A tyrosine on one of the target's strands stood out at this site, its ring lying among the hydrophobic side chains of a 78-residue minibinder. The target was a VWFA domain-containing protein from Mytilus, possibly just one domain of it. Every structure and outcome here was computed, so statements about binding are predictions that no experiment has checked.

Target sequence: MVALPTRVCVQAATQIITVKQNDKPADIGFLLDESGSVGNHDFKSNLAFVTNFVDVFDIGDTTAKISLYAFHQEMGNGFYFNCCIDKESVKSSINKINYTSGGEDFEKALAFAKNNMFQKSNGMRDFSVKILLFFTDGRSSVQDGGKLLHQLGFIVYAVGVGNGVDIEQL

Starting binder: MKILFQELPGNAVLIFSDEDLNVMYNYLEKGKKDKKDIKKTLEEFKEIAKEAAKKVKGKALLIVQVDGKIHIFEAENQ

That tyrosine was Y157. In the starting model, the binder's fourth strand paired with the target backbone at I16, T18, K20 and N22, while its first and third strands covered target F53, F57, I155 and Y157. A script then chose one binder mutation per round, and each variant was compared with the parent sequence, meaning the best design up to that point.

Round 1 made I70L in the binder's fourth strand, where isoleucine lay against target F57, T63 and A64. The mutation was predicted to stabilize the complex, and it entered the parent sequence. The pose shifted, and leucine kept those neighbours while also reaching target P25 and A26. Branching one carbon farther from the backbone probably let it fill this largely nonpolar corner more fully.

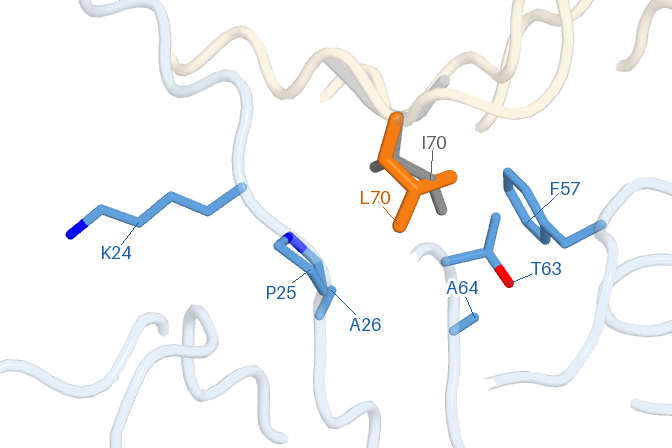
I70L near target P25, A26, F57, T63 and A64, with the old side chain gray, the new one orange and target residues blue. Throughout, dashed lines are the polar contacts of just the one model drawn; the description keeps to bonds found in a majority of the models.

Round 2 tried L70Q, replacing the leucine that now spanned target P25, A26, F57, T63 and A64. This was predicted to be damaging, so leucine stayed. Glutamine held on to F57 and hydrogen-bonded to the backbone of target D58, but let go of the rest, and binder Q65 lost its bond to the D58 side chain. New hydrogen bonds, here and elsewhere, apparently could not repay the lost packing.

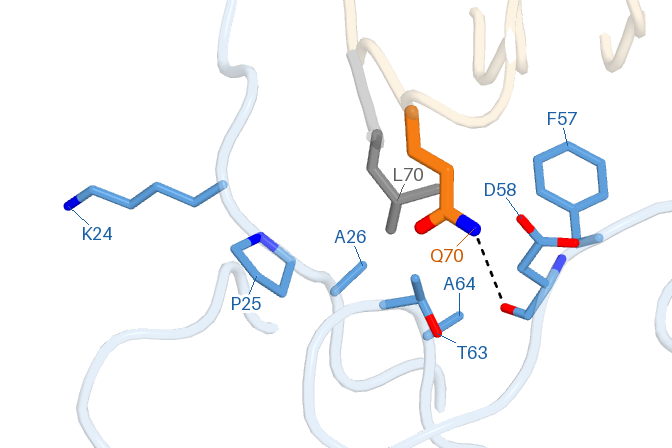
L70Q beside target P25, A26, F57, D58, T63 and A64.

In round 3, N26L changed an asparagine in the binder's second strand that had no consistent contact with the target. It was predicted to destabilize the complex severely and was dropped. The variant could not be placed on the target reliably, and the contacts did not explain why.

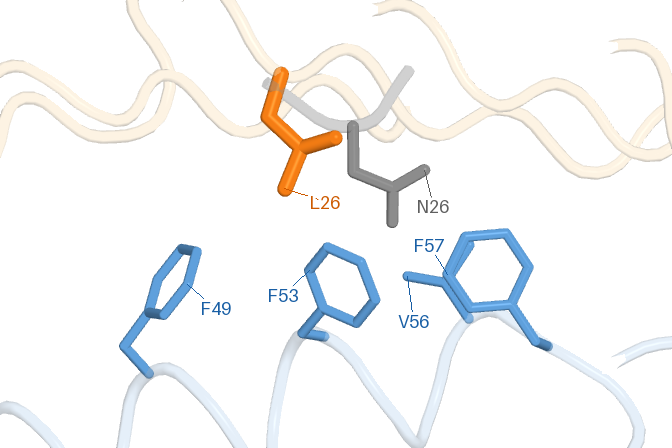
N26L with target F49, F53, V56 and F57.

Round 4 brought E74G to the fourth strand, where glutamate touched target I155 and formed a backbone hydrogen bond with K20. The prediction was that it would be highly damaging, and E74 was retained. No trustworthy binding mode emerged. Glycine offers no side chain for packing and tends to loosen strands, either of which may have contributed.

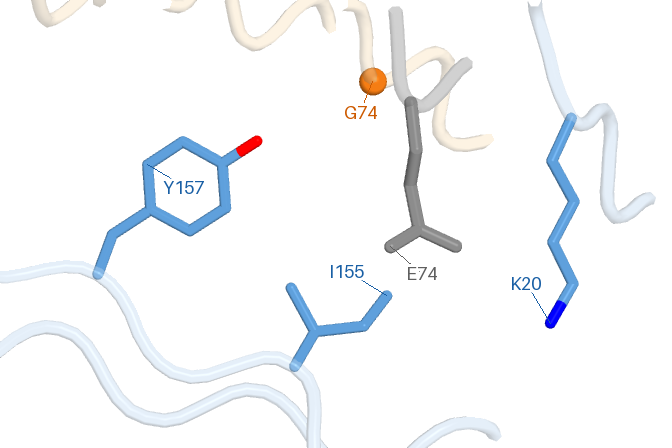
E74G next to target K20, I155 and Y157.

F5P, in round 5, altered a loop residue near the binder's N-terminus that made no lasting target contact. Proline was predicted to be advantageous and joined L70 in the parent sequence. It made no lasting contact either, but the pose shifted and binder V13 settled against target F53, V56 and F57, while binder I72 and N77 each gave up some packing. The benefit was presumably indirect, perhaps from proline restricting the loop.

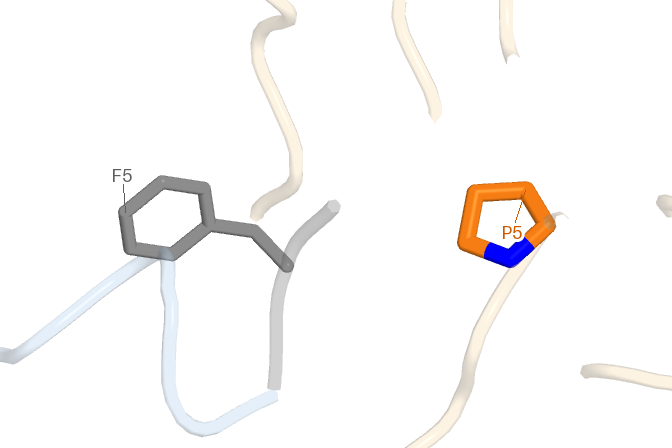
F5P, with no target residue close enough to be drawn.

Round 6 tested I15Q in the first strand, whose isoleucine by then rested on target L133 and Y157. Strong destabilization of the complex was predicted, and the mutation was discarded. The modelling gave no dependable pose. A likely cause was the cost of burying a polar amide among hydrophobic side chains.

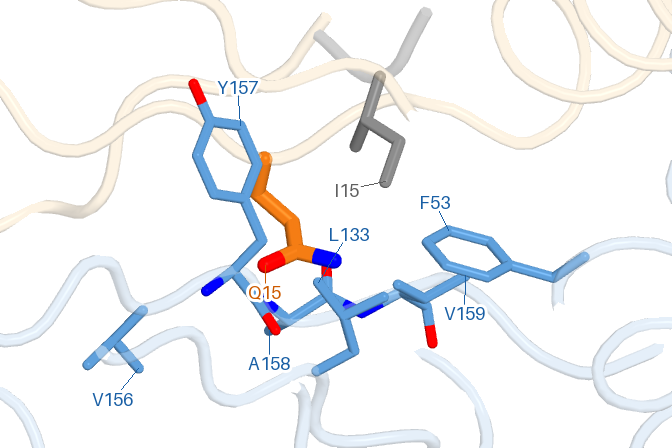
I15Q among target F53, L133, V156, Y157, A158 and V159.

In round 7, L4A shortened a loop leucine that only grazed target L170. It was predicted to be tolerated, with no gain, so the parent sequence stood. Alanine made no regular contact, and binder N26 and L28 slipped off target F49 and N52, respectively. The leucine seemed to contribute little.

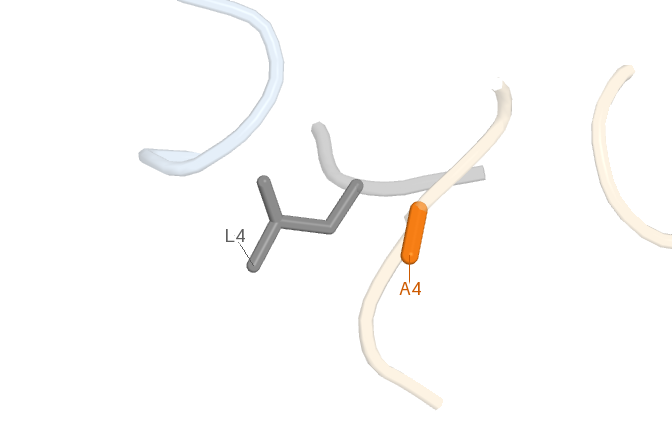
L4A, with no target residue within drawing range.

Round 8 placed Q78R at the binder's C-terminus, where glutamine both leaned on target I16 and hydrogen-bonded to it, backbone to backbone. The predicted effect was neutral, and the mutation was not adopted. Arginine lost the packing but preserved the hydrogen bond, suggesting that the main chain mattered more here than the side chain.

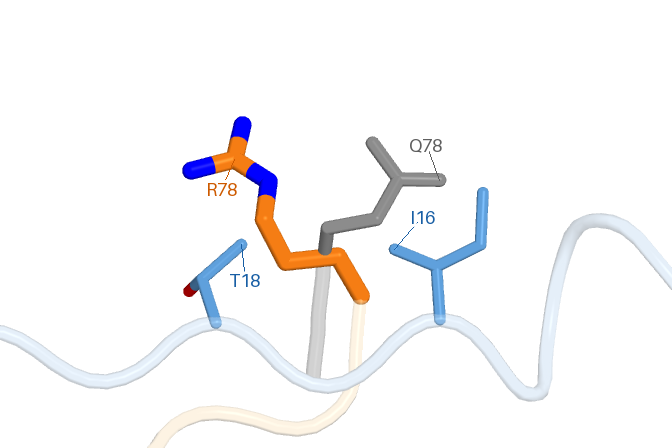
Q78R alongside target I16 and T18.

Round 9 introduced L61R in the third strand. Leucine there sat against target I131, I155 and Y157, with its backbone hydrogen-bonded to Y157. Arginine was predicted to be very damaging and went no further. No credible complex was obtained, plausibly because a long, charged side chain would have to shed its water to enter this greasy patch.

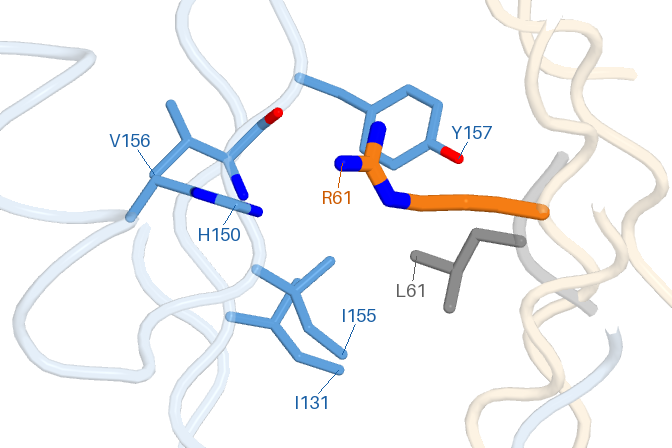
L61R with target I131, H150, I155, V156 and Y157.

Round 10 made E74L, again replacing the glutamate that paired with target K20 and touched I155. Leucine was predicted to destabilize the complex greatly, leaving the parent sequence unchanged. Its placement on the target was uncertain. Evidently a hydrophobic side chain was not enough, even beside I155.

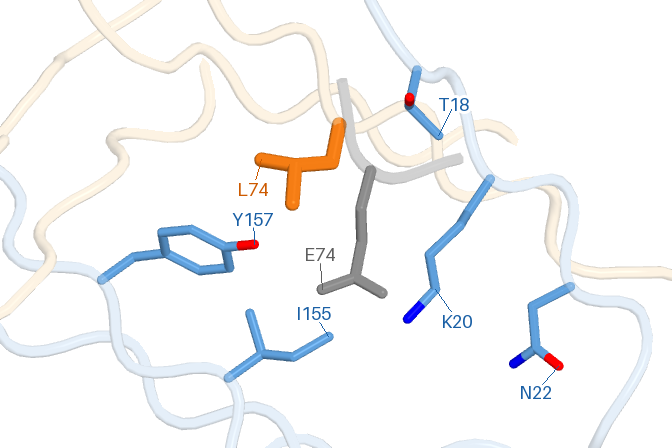
E74L near target T18, K20, N22, I155 and Y157.

E74H followed in round 11, starting from the same contacts with target K20 and I155. Histidine was predicted to be tolerated, about level with glutamate, which stayed. It kept both interactions and added packing and a hydrogen bond to target Y157. Meanwhile binder F16, N26 and L28 lost contacts, which may have cancelled the local gain.

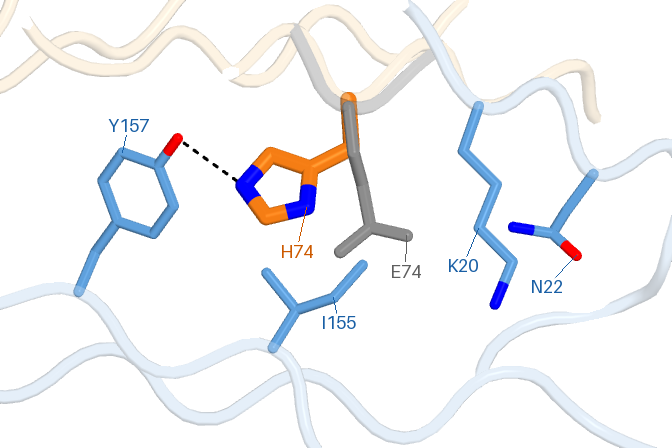
E74H with target K20, N22, I155 and Y157.

Round 12 tried E74W, putting the largest side chain in place of that glutamate beside target K20 and I155. The complex was predicted to be about as stable as before, and tryptophan was not carried forward. It maintained the K20 backbone bond and lay on I155 and Y157, while gains at binder S17 and L21 came with losses at N26, L28 and K59. There appeared to be room for a large ring, but no net reward.

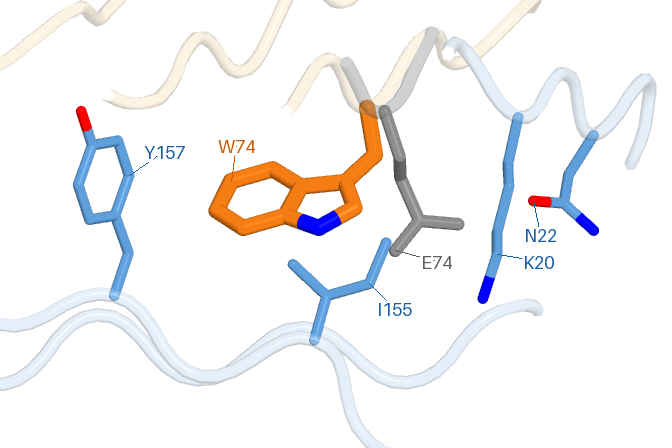
E74W beside target K20, N22, I155 and Y157.

In round 13, K2N replaced a binder loop lysine that lay against target Q169. It was predicted to be tolerated without being advantageous, so lysine remained. Asparagine had no persistent target partner, which suggested that the Q169 contact was dispensable.

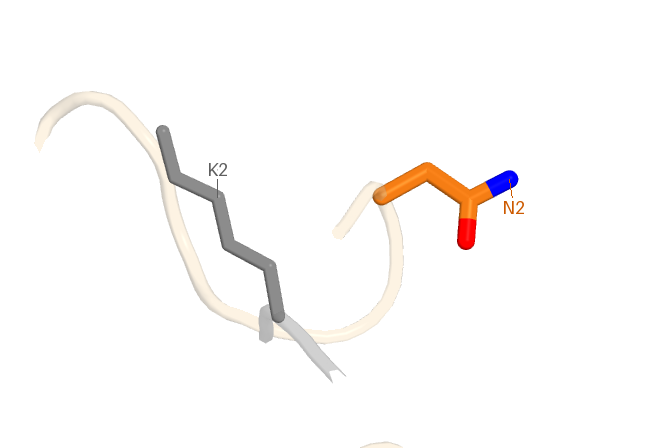
K2N, with no target residue near enough to appear.

Round 14 tested E74Y on the glutamate next to target K20 and I155. Tyrosine was predicted to be severely damaging and was set aside. The variant had no reliable pose. Since histidine and tryptophan had been accommodated, neither bulk nor aromaticity accounted for this, and the contacts offered no answer.

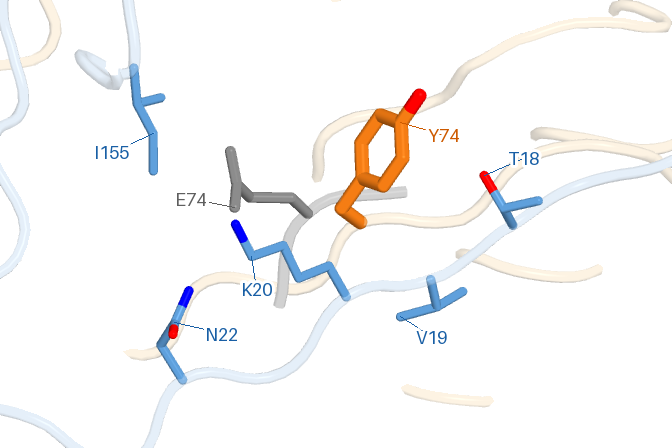
E74Y near target T18, V19, K20, N22 and I155.

Round 15 made N26I in the second strand, where asparagine had by now come to touch target F49. Isoleucine was predicted to stabilize the complex and became part of the parent sequence. It reached target V159 and V165 as well as F49, and binder L21 gained packing on V156 and a backbone hydrogen bond with A158, although binder F16 and K59 lost contacts. A hydrophobic, β-branched residue plausibly suited both the strand and this nonpolar surface. Leucine's earlier result could reflect its different branching, but it was tested before F5P shifted the pose, so the comparison was imperfect.

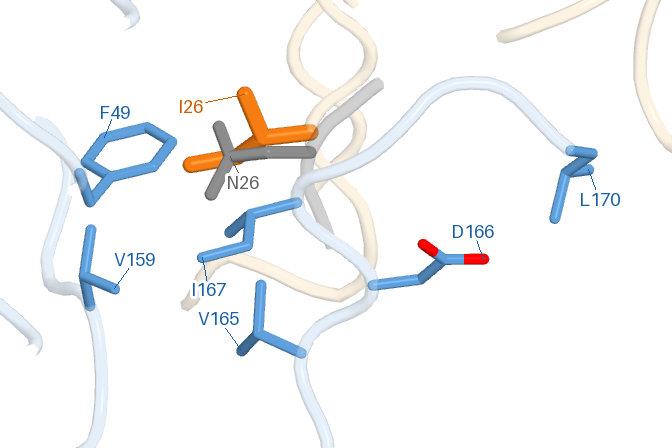
N26I with target F49, V159, V165, D166, I167 and L170.

In round 16, K69H changed a fourth-strand lysine that merely brushed target T62 and T63. A large destabilization of the complex was predicted, and lysine was kept. The variant could not be positioned with confidence, something such light contacts did not explain.

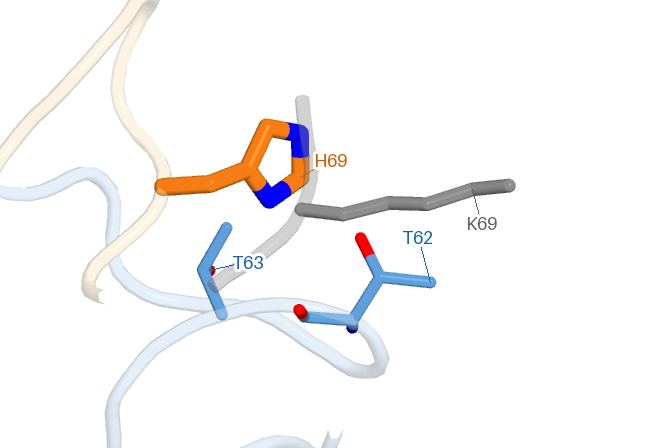
K69H next to target T62 and T63.

Round 17 made I63N in the third strand, where isoleucine was nestled against target F57 and I131. Asparagine was predicted to be highly damaging and was rejected. No convincing pose resulted, probably because a short polar side chain would leave this hydrophobic spot underfilled and its own amide unsatisfied.

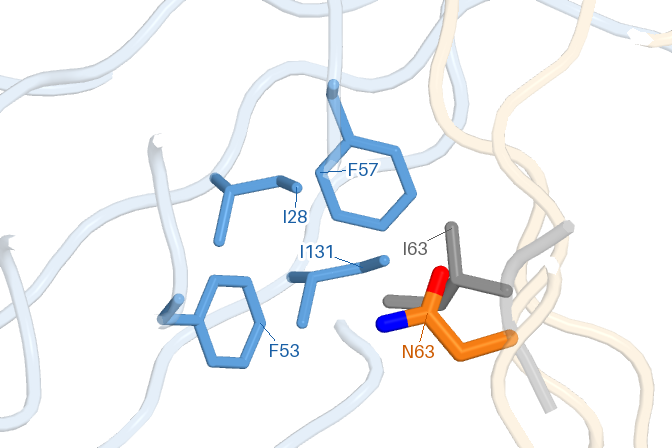
I63N among target I28, F53, F57 and I131.

The best design overall combined I70L, F5P and N26I. It had a confidently modelled interface and was predicted to form a much more stable complex than the starting binder.

Final binder: MKILPQELPGNAVLIFSDEDLNVMYIYLEKGKKDKKDIKKTLEEFKEIAKEAAKKVKGKALLIVQVDGKLHIFEAENQ

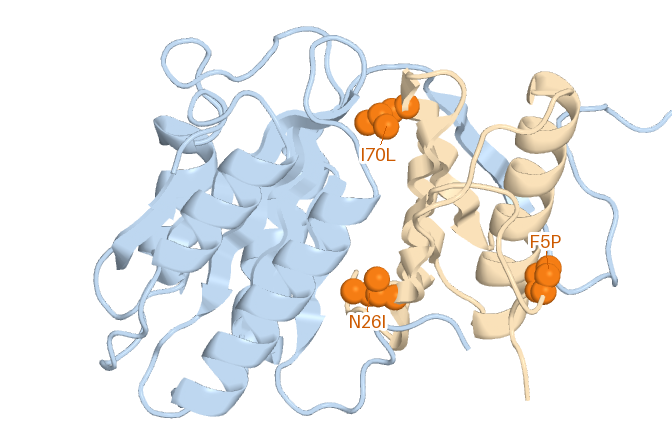
The whole final complex, with the target pale blue, the binder pale orange and side chains that differ from the start as orange spheres.

For this target, the predictions favored a binder that paired a strand with the target backbone from I16 to N22 and covered the adjoining hydrophobic surface with aliphatic side chains. On the binder, that meant I15 against target L133 and Y157, L61 against I155 and Y157, I63 against F57 and I131, and L70 in the corner formed by P25, A26, F57, T63 and A64. The polar or charged replacement tried at each of these positions was predicted to be damaging. Binder position 26 did best with isoleucine facing target F49, V159 and V165, and proline at position 5 seemed to help indirectly. Around this core, the final model had salt bridges from binder D20 to target K147 and from binder K30 to target D55, though neither was tested by mutation.

The predictions also favored keeping binder E74, where histidine and tryptophan were tolerated but glycine, leucine and tyrosine were best avoided. Terminal positions 2, 4 and 78 accepted the changes tried. Sparse contact was no guarantee of freedom, however, since N26L and K69H were both predicted to be severely damaging.